The target is TDP-fucosamine acetyltransferase, and the binder is a 75-residue minibinder.

Target sequence, possibly one domain of the full protein: MFETESCHDHDLPCHRGPSRRPGPLVDGYRQFYRQPGDVDGARRFMNERFAKGDAHVLLALDEDDHAVGFAQLFPVPSTTGLASRWILNDLFVMPDARCQGAGSALLEASRELARQHGVAQLMLRTQVENATAKARYHALGWQRDEAFDTYLLAV

Starting binder sequence: MLEYALRLIDKLAKDPEDKKARRILRVIAGSIYQAGDEEAFEKFFEAIKEAKKGNIEKAKEIVKEIIEEVRKAQQ

Modelled complex:
């Protein structure tokens, strides 16, 4: 599931949680994905994803050192077959921390991490009706892929 | 990502009000924590504090120490 950060209509104060721990972030992520809260399990949850695959995970901290967002990237086949490509599969920022630059920082760090791995291109997906996210990605230099359609088949 | 942190610290030396650079440094810090290297995280956090105080050369020295320690652990 891919989620985009929006800076509009989010002027509320940031949520305050435990310092230097990702617990409140994982609880917010799990609540968003309808998982039970498990503050002490945050690190185990993230470490299991690291230990099992080629995924790369970035974690955003706010000015109070609270975990407020994350990004997860996976290798994917290139449609041209010439250069490696990663999909930015998850981008999440807690609702009370949005519009404070955490999403943009995660995106820029993702770009640099990909560059360091020799990856030529990042891809992401966003909902077709999400004009705010599209405008933000365009402003950040992302380009809509006009060469290919995506088809899904239920199995 | 630690080499990227050195470049970001250099940006803060030229523009201490560069909030974008500070936010990216905190992404790097969080990512070190997520990787489970608590000693590197604590040292990197101190480097961010030194850079925020304007102690750029000390901040860079700390990051370079972390880079060396990570290289040794990978060998």
């Amino acid at each position: 599931m891919f989620e985009t950060e929006s800076c509009h209509d989010h002027d509320l104060p940031c949520h305050r949680g435990p310092s230097r721990r990702p617990g409140p972030l994982v609880d917010g992520y799990r609540q968003f994905y309808r998982q039970p809260g498990d503050v002490d399990g945050a690190r185990r949850f993230m470490n299991e994803r690291f230990a099992k695959g080629d995924a790369h995970v970035l974690l955003a901290l706010d000015e109070d050192d609270h975990a407020v967002g994350f990004a997860q990237l996976f290798p994917v086949p290139s449609t041209t077959g010439l250069a490696s490509r990663w999909i930015l599969n998850d981008l999440f920022v807690m609702p009370d921390a949005r519009c404070q630059g955490a999403g943009s920082a995660l995106l820029e760090a993702s770009r640099e991490l990909a560059r360091q791995h020799g990856v030529a291109q990042l891809m992401l997906r966003t909902q077709v009706e999400n004009a705010t996210a599209k405008a933000r990605y365009h402003a950040l230099g992302w380009q809509r892929d006009e060469a290919f359609d995506t088809y899904l088949l239920a199995v | 990502m630690l080499e990227y942190a050195l470049r970001l610290i250099d940006k803060l030396a030229k523009d201490p009000e560069d909030k974008k650079a500070r936010r990216i440094l905190r992404v790097i810090a969080g990512s070190i924590y997520q990787a489970g290297d608590e000693e590197a995280f604590e040292k990197f956090f101190e480097a961010i504090k030194e850079a925020k105080k304007g102690n750029i050369e000390k901040a860079k020295e700390i990051v370079k120490e972390i880079i060396e320690e990570v290289r040794k652990a990978q060998q």

The structures and the effects described here are all computed predictions, and no experiment has confirmed any of them.

The first variant carries Gln34→Met, in helix 2 of the binder. If we introduce this substitution, what we will see is steady predicted binding, about level with the starting design. Gln34 rests against Phe50 and Val57 of the target. Met34 instead reaches the target's Arg43, Met46, Val57 and Leu59, and the neighboring binder residue Tyr33 gains contacts with the target's Val39 and Asp40, including a hydrogen bond to Asp40. The longer contact list brings no predicted gain, and the contacts do not explain why. The position does appear to accept a nonpolar side chain in place of a polar one. The starting design remains the best design so far.

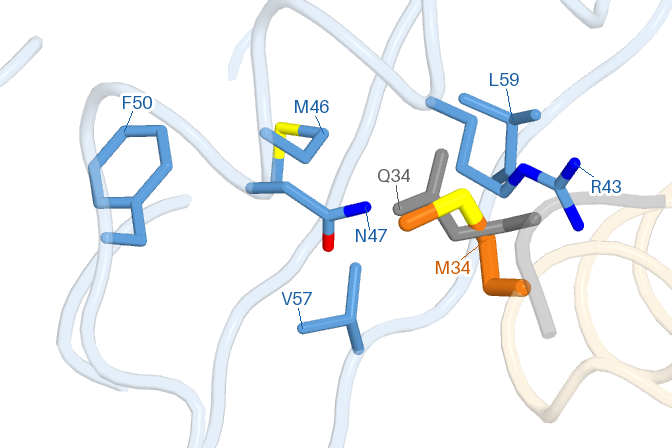
Close-up of Gln34→Met, with the old side chain in gray, the new one in orange and target residues, including Arg43, Met46, Val57 and Leu59, in blue. Dashes in these pictures mark polar contacts in a single prediction; a bond that most other predictions lack is treated as absent in the text.

The next variant changes the adjacent helix 2 residue, Ala35→Val. Introducing this substitution into the binder lowers its predicted affinity for the target, and the loss is a plain one. Neither Ala35 nor Val35 holds a steady contact with the target, so the interface offers no explanation. The added bulk may disturb the binder itself, but nothing in the contacts shows this. The substitution is not kept.

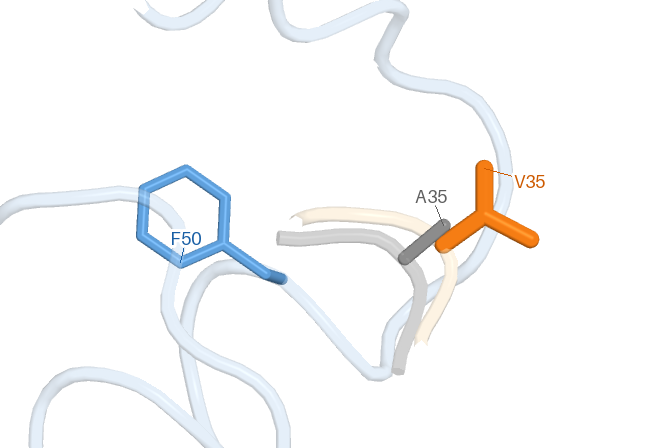
Close-up of Ala35→Val, with the target's Phe50 drawn.

Arg26→Pro/Ser31→Asp places two substitutions in helix 2 together. As long as both are included, the binder is expected to underperform the best design so far by a large margin. In that design, Arg26 lies against the target's Leu61, Asp62 and Glu63, its side chain hydrogen-bonds to the backbone of Asp62, and it forms a salt bridge with Asp65. Ser31 touches Leu58 and hydrogen-bonds through its side chain to the backbone of Leu59. With both residues replaced, the model no longer places the binder reliably, so no new contacts can be read. Proline is a poor fit inside a helix, which probably contributes, but the two effects cannot be separated. The pair is dropped.

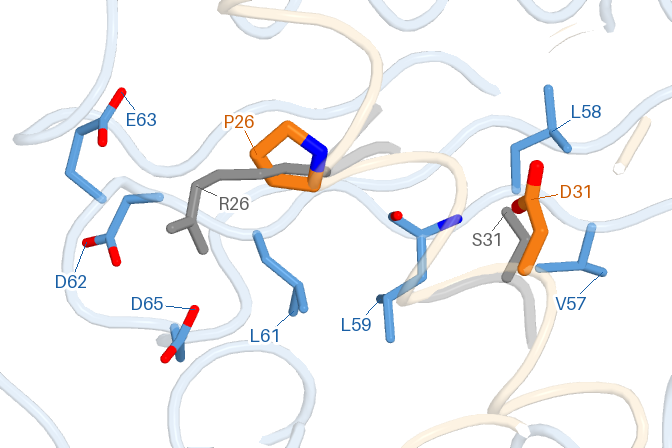
Close-up of Arg26→Pro/Ser31→Asp, the variant laid onto the earlier design's pose, with target residues including Leu58, Leu59, Leu61, Asp62, Glu63 and Asp65.

Tyr33→Gln replaces an aromatic residue in helix 2. If we introduce this substitution, what we will see is looser predicted binding, a plain step down. Tyr33 sits against the target's Arg21. Gln33 gives up that contact, touches Val39 and forms a hydrogen bond with Asp40. On paper the exchange looks fair, yet the prediction is worse, which suggests that the large aromatic ring is worth more here than a smaller polar group with a hydrogen bond of its own. Tyr33 stays.

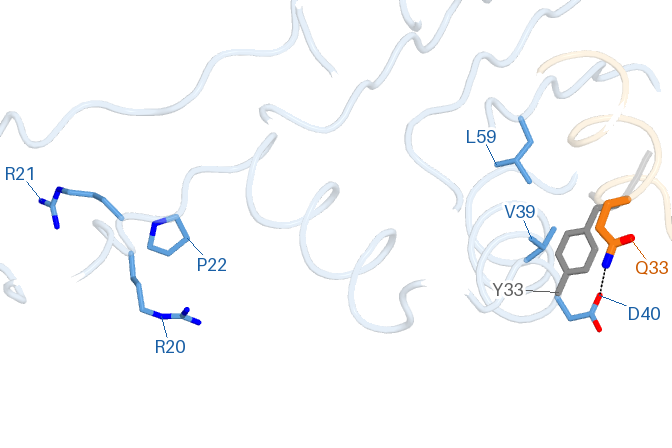
Close-up of Tyr33→Gln, with target residues including Arg21, Val39 and Asp40.

Arg26→His/Gln34→Val returns to two helix 2 positions already examined. Introducing this pair into the binder raises its predicted affinity for the target, a plain improvement. His26 still touches the target's Leu61 and Glu63, but the hydrogen bond to the backbone of Asp62 and the salt bridge with Asp65 are gone. Val34 leaves Phe50, keeps Val57 and adds Leu59. A compact nonpolar side chain plausibly suits these two nonpolar strand residues, and that may outweigh the polar contacts lost at position 26. Because the substitutions arrive together, neither can be credited alone. Both are carried forward in the new best design so far.

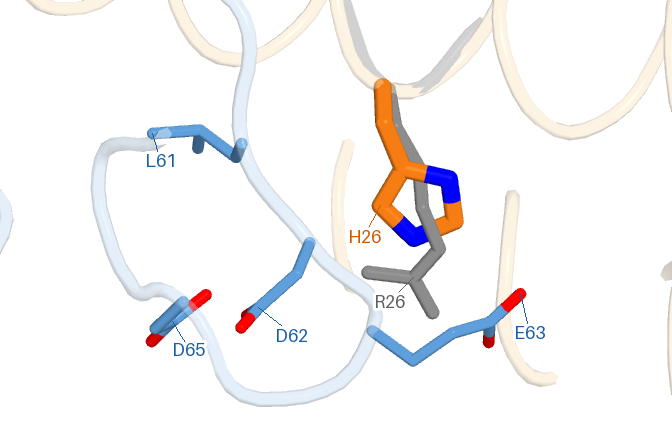
Close-up of Arg26→His, with the target's Leu61, Asp62, Glu63 and Asp65.

Ser31→Trp/Phe41→Leu combines a helix 2 position with one in helix 3. As long as both are included, the binder is expected to underperform the best design so far by a wide margin. Trp31 keeps the contact with the target's Leu58 and adds Leu113, but the hydrogen bond from Ser31 to the backbone of Leu59 disappears. Leu41 still touches Leu61, as Phe41 does. Farther away, the binder gains three polar contacts: Arg22 with Glu63, Arg23 with Gln100, and His26 with the backbone of Leu61. It loses Met1 against Ala109 and the salt bridges from Arg7 to Glu112 and from Lys52 to Glu63. Such widespread rearrangement suggests that the pair shifts how the binder sits, perhaps because tryptophan is so much larger than serine. This variant does not divide the loss between the two, and neither is kept.

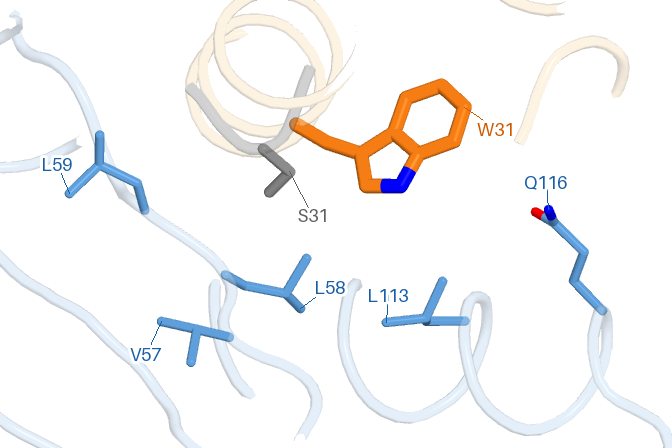
Close-up of Ser31→Trp, with target residues including Leu58, Leu59, Leu113 and Gln116.

Phe45→Glu exchanges an aromatic residue in helix 3 for an acidic one. If we introduce this substitution, what we will see is tighter predicted binding, again a plain improvement. Phe45 rests against the target's Asp65. Glu45 sits near the same residue, and the two carry like charges, which should be unfavorable. The contacts therefore do not explain the gain; if anything, they argue against it. Glu45 is carried forward, and the design that contains it becomes the best so far.

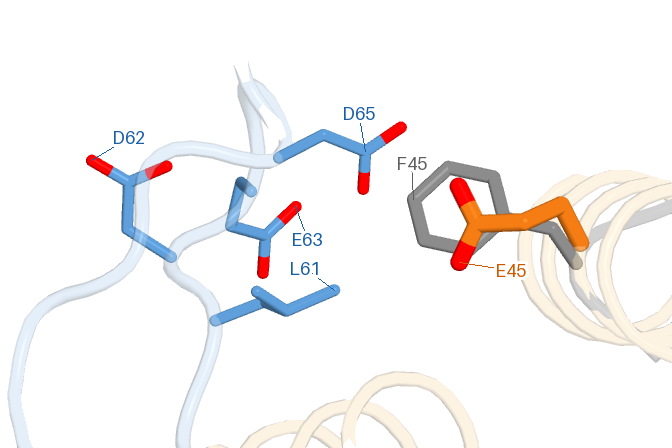
Close-up of Phe45→Glu, with the target's Leu61, Asp62, Glu63 and Asp65.

Phe41→Leu now appears on its own in helix 3. Introducing this substitution into the binder lowers its predicted affinity for the target, by a plain amount. Phe41 touches the target's Leu61, whereas Leu41 makes no steady contact with the target. Both side chains are nonpolar, so the difference probably lies in size: the larger aromatic ring covers Leu61 more dependably. Phe41 stays.

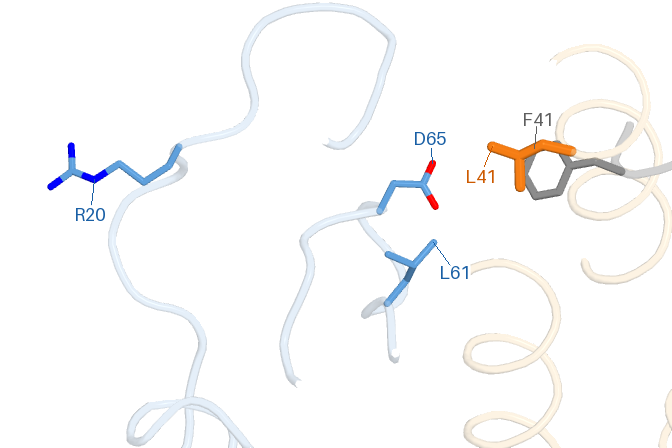
Close-up of Phe41→Leu, with the target's Arg20, Leu61 and Asp65.

His26→Lys revisits helix 2, where the best design so far carries histidine. As long as lysine is included, the binder is expected to outbind that design, by a plain margin. His26 touches only the target's Leu61 here. Lys26 keeps that contact and adds a salt bridge with Asp65. A positive charge beside an acidic residue is a likely reason for the gain. The original Arg26 makes the same salt bridge, but it is never compared with lysine in an otherwise identical binder, so the two cannot be ranked. Lys26 is carried forward in the new best design so far.

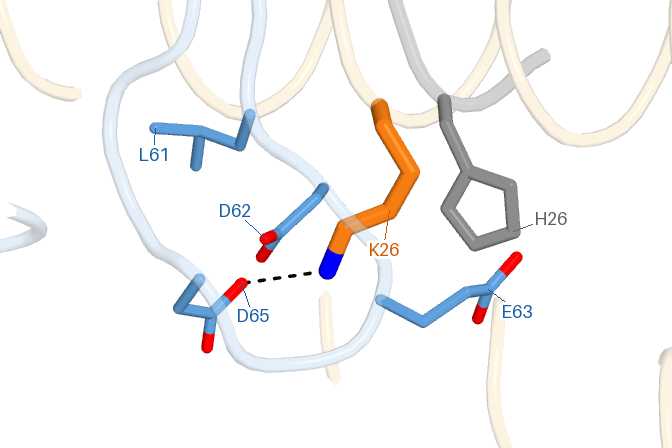
Close-up of His26→Lys, with the target's Leu61, Asp62, Glu63 and Asp65.

Lys52→Arg swaps one basic residue for another in helix 3. If we introduce this substitution, what we will see is steady predicted binding. Lys52 forms a salt bridge with the target's Glu63, and Arg52 forms it too. With the charge and the partner both preserved, an unchanged prediction is unsurprising. Lysine stays in the best design so far.

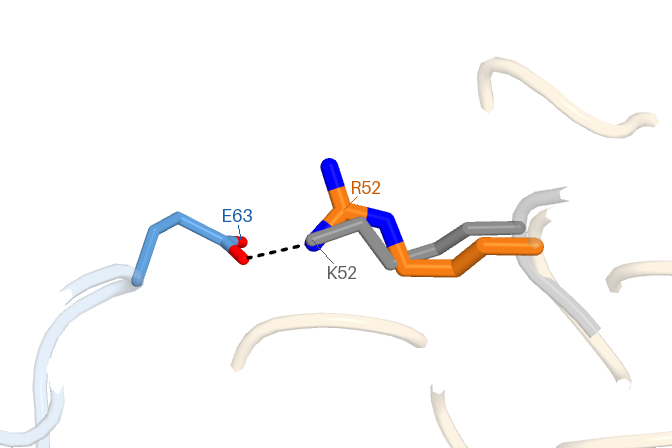
Close-up of Lys52→Arg, with the target's Glu63.

Met1→Leu alters the first residue of the binder, in a loop. Introducing this substitution into the binder lowers its predicted affinity for the target, a plain loss. Met1 touches the target's Ala109, Glu112 and Leu113, and its backbone hydrogen-bonds to Gln116. Leu1 keeps all of these except Ala109, while Val34 elsewhere in the binder picks up Val57. The missing contact with Ala109 is the likeliest visible cause, since leucine is nonpolar as well but has a shorter side chain. Met1 stays.

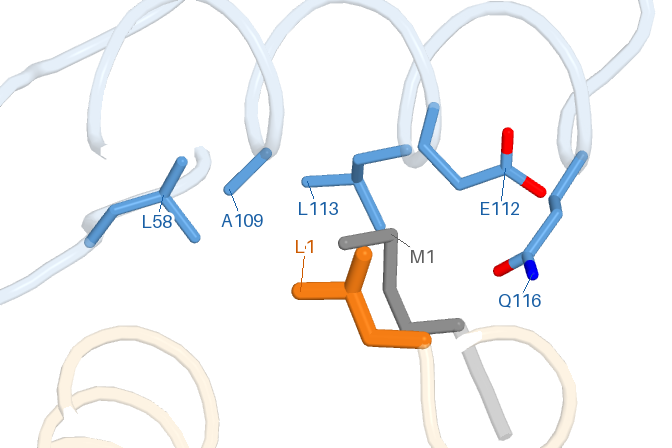
Close-up of Met1→Leu, with target residues including Ala109, Glu112, Leu113 and Gln116.

Asp15→Asn removes a negative charge from a binder loop. As long as this substitution is included, the binder is expected to track the best design so far closely. Neither residue has a steady contact with the target, which fits the lack of effect: a change of charge this far from the interface has little to act on. Asp15 is retained.

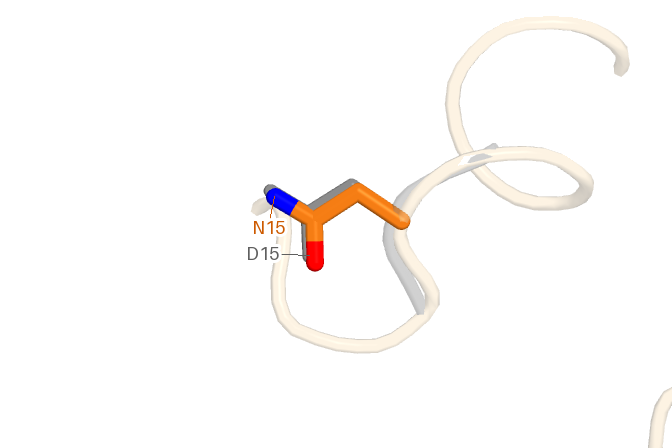
Close-up of Asp15→Asn, where no target residue is close enough to be drawn.

Ser31→Thr/Ile62→Leu pairs a helix 2 position with one in helix 4. If we introduce both, what we will see is steady predicted binding. Thr31 preserves what Ser31 does, touching the target's Leu58 and hydrogen-bonding through its side chain to the backbone of Leu59. Position 62 has no steady contact with the target before or after, and Val27 gains a contact with Leu58. Threonine is still small and keeps a hydroxyl group, which probably accounts for the preserved contacts. The best design so far is unchanged.

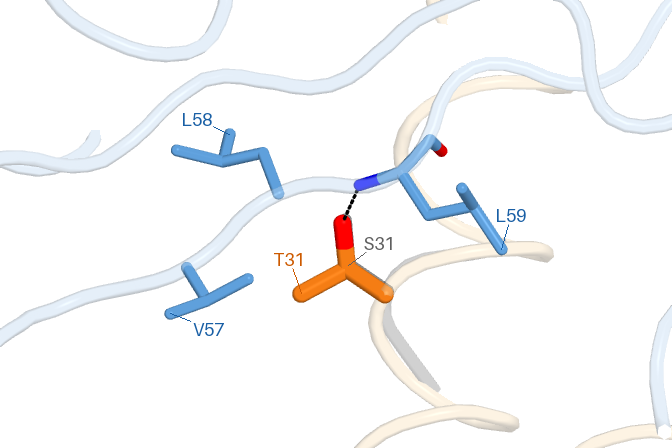
Close-up of Ser31→Thr, with the target's Val57, Leu58 and Leu59.

Val27→Gly strips the side chain from a helix 2 residue. Introducing this substitution into the binder lowers its predicted affinity for the target, and the drop is large. Val27 lies against the target's Ala60, Ala105, Leu106 and Ala109, bridging a strand and a helix. With Gly27 the model no longer settles on a dependable placement. Glycine has no side chain to offer this nonpolar surface, which is probably a large part of the problem. Val27 stays.

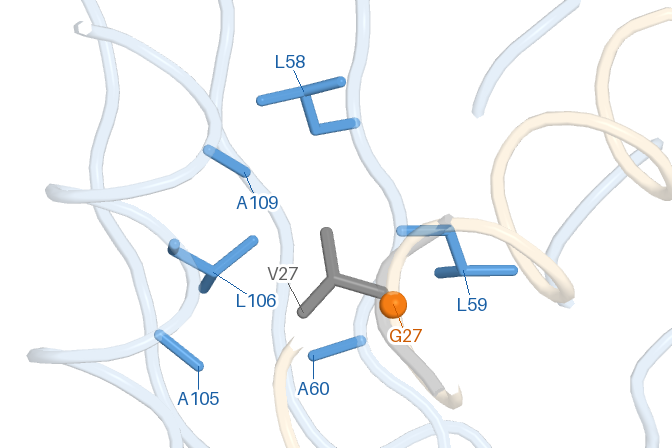
Close-up of Val27→Gly, the variant laid onto the earlier design's pose, with target residues including Ala60, Ala105, Leu106 and Ala109.

Lys20→Arg/Gly30→Phe makes two further substitutions in helix 2. As long as both are included, the binder is expected to underperform the best design so far by a large margin. Lys20 has no steady contact with the target, and Gly30 only grazes Leu59 and Leu61. In the variant, neither new residue can be placed with confidence. A likely reason is the bulk of phenylalanine where glycine runs close to the target, although the pair is not tested separately. Neither substitution is kept.

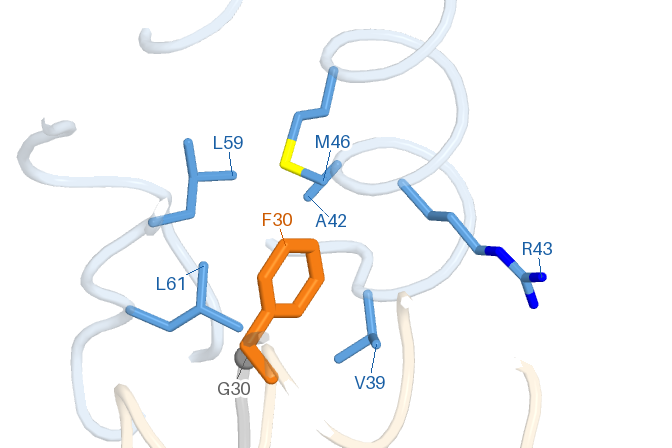
Close-up of Gly30→Phe, with target residues including Val39, Arg43, Met46, Leu59 and Leu61.

Arg22→Tyr replaces a basic residue in helix 2 with an aromatic one. If we introduce this substitution, what we will see is steady predicted binding. Arg22 has only a marginal contact with the target's Glu63, while Tyr22 rests against it more firmly. The closer contact comes at the cost of a positive charge beside an acidic residue, and the two may offset each other. Arg22 is retained.

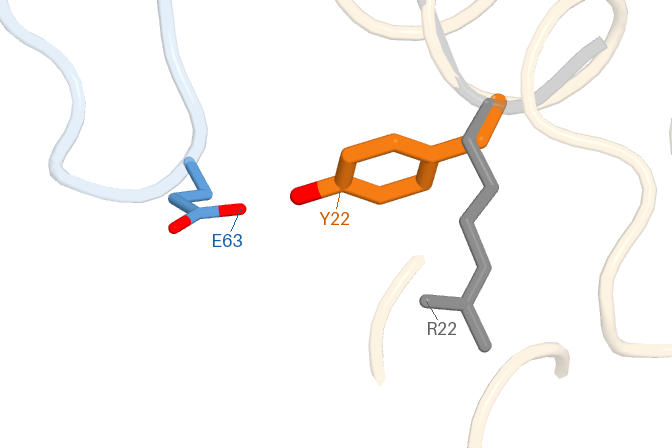
Close-up of Arg22→Tyr, with the target's Glu63.

The best design overall is therefore the one that carries Arg26→Lys, Gln34→Val and Phe45→Glu, and it is predicted to bind far better than the starting design.

Final binder sequence: MLEYALRLIDKLAKDPEDKKARRILKVIAGSIYVAGDEEAFEKFEEAIKEAKKGNIEKAKEIVKEIIEEVRKAQQ

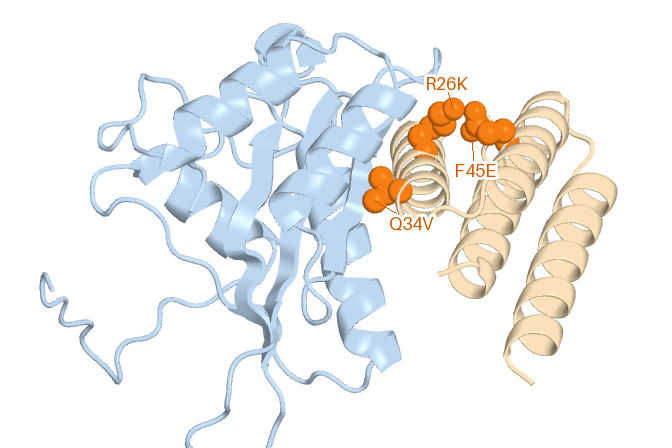
The whole final complex, with the target in pale blue, the binder in pale orange and the side chains that differ from the start as orange spheres.

The predictions favor a binder that presents helix 2 to the target's strand residues 57 to 61 and to the neighboring helix around Ala105 to Ala109. Position 27 needs a nonpolar side chain such as valine, and losing it is very costly. Position 34 accepts nonpolar residues: methionine holds level, and valine is part of an improved pair. Position 31 favors a small hydroxyl-bearing residue, serine or threonine, that can reach the backbone of Leu59. Glycine at position 30 is best left alone, since the one variant that fills it fares very badly, though it does so alongside a second change.

Aromatic residues are favored at positions 33 and 41, where glutamine and leucine respectively are predicted to be worse. At the binder's first residue, methionine is preferred over leucine. Around the target's acidic loop, a basic residue suits position 52, and lysine improves on histidine at position 26. Glutamate at position 45 is the exception, favored despite its like-charged neighbor and for reasons the contacts do not reveal. The clearest things to avoid are glycine at position 27 and, with less certainty because each is seen only in a pair, proline at position 26 and very bulky residues at positions 30 and 31.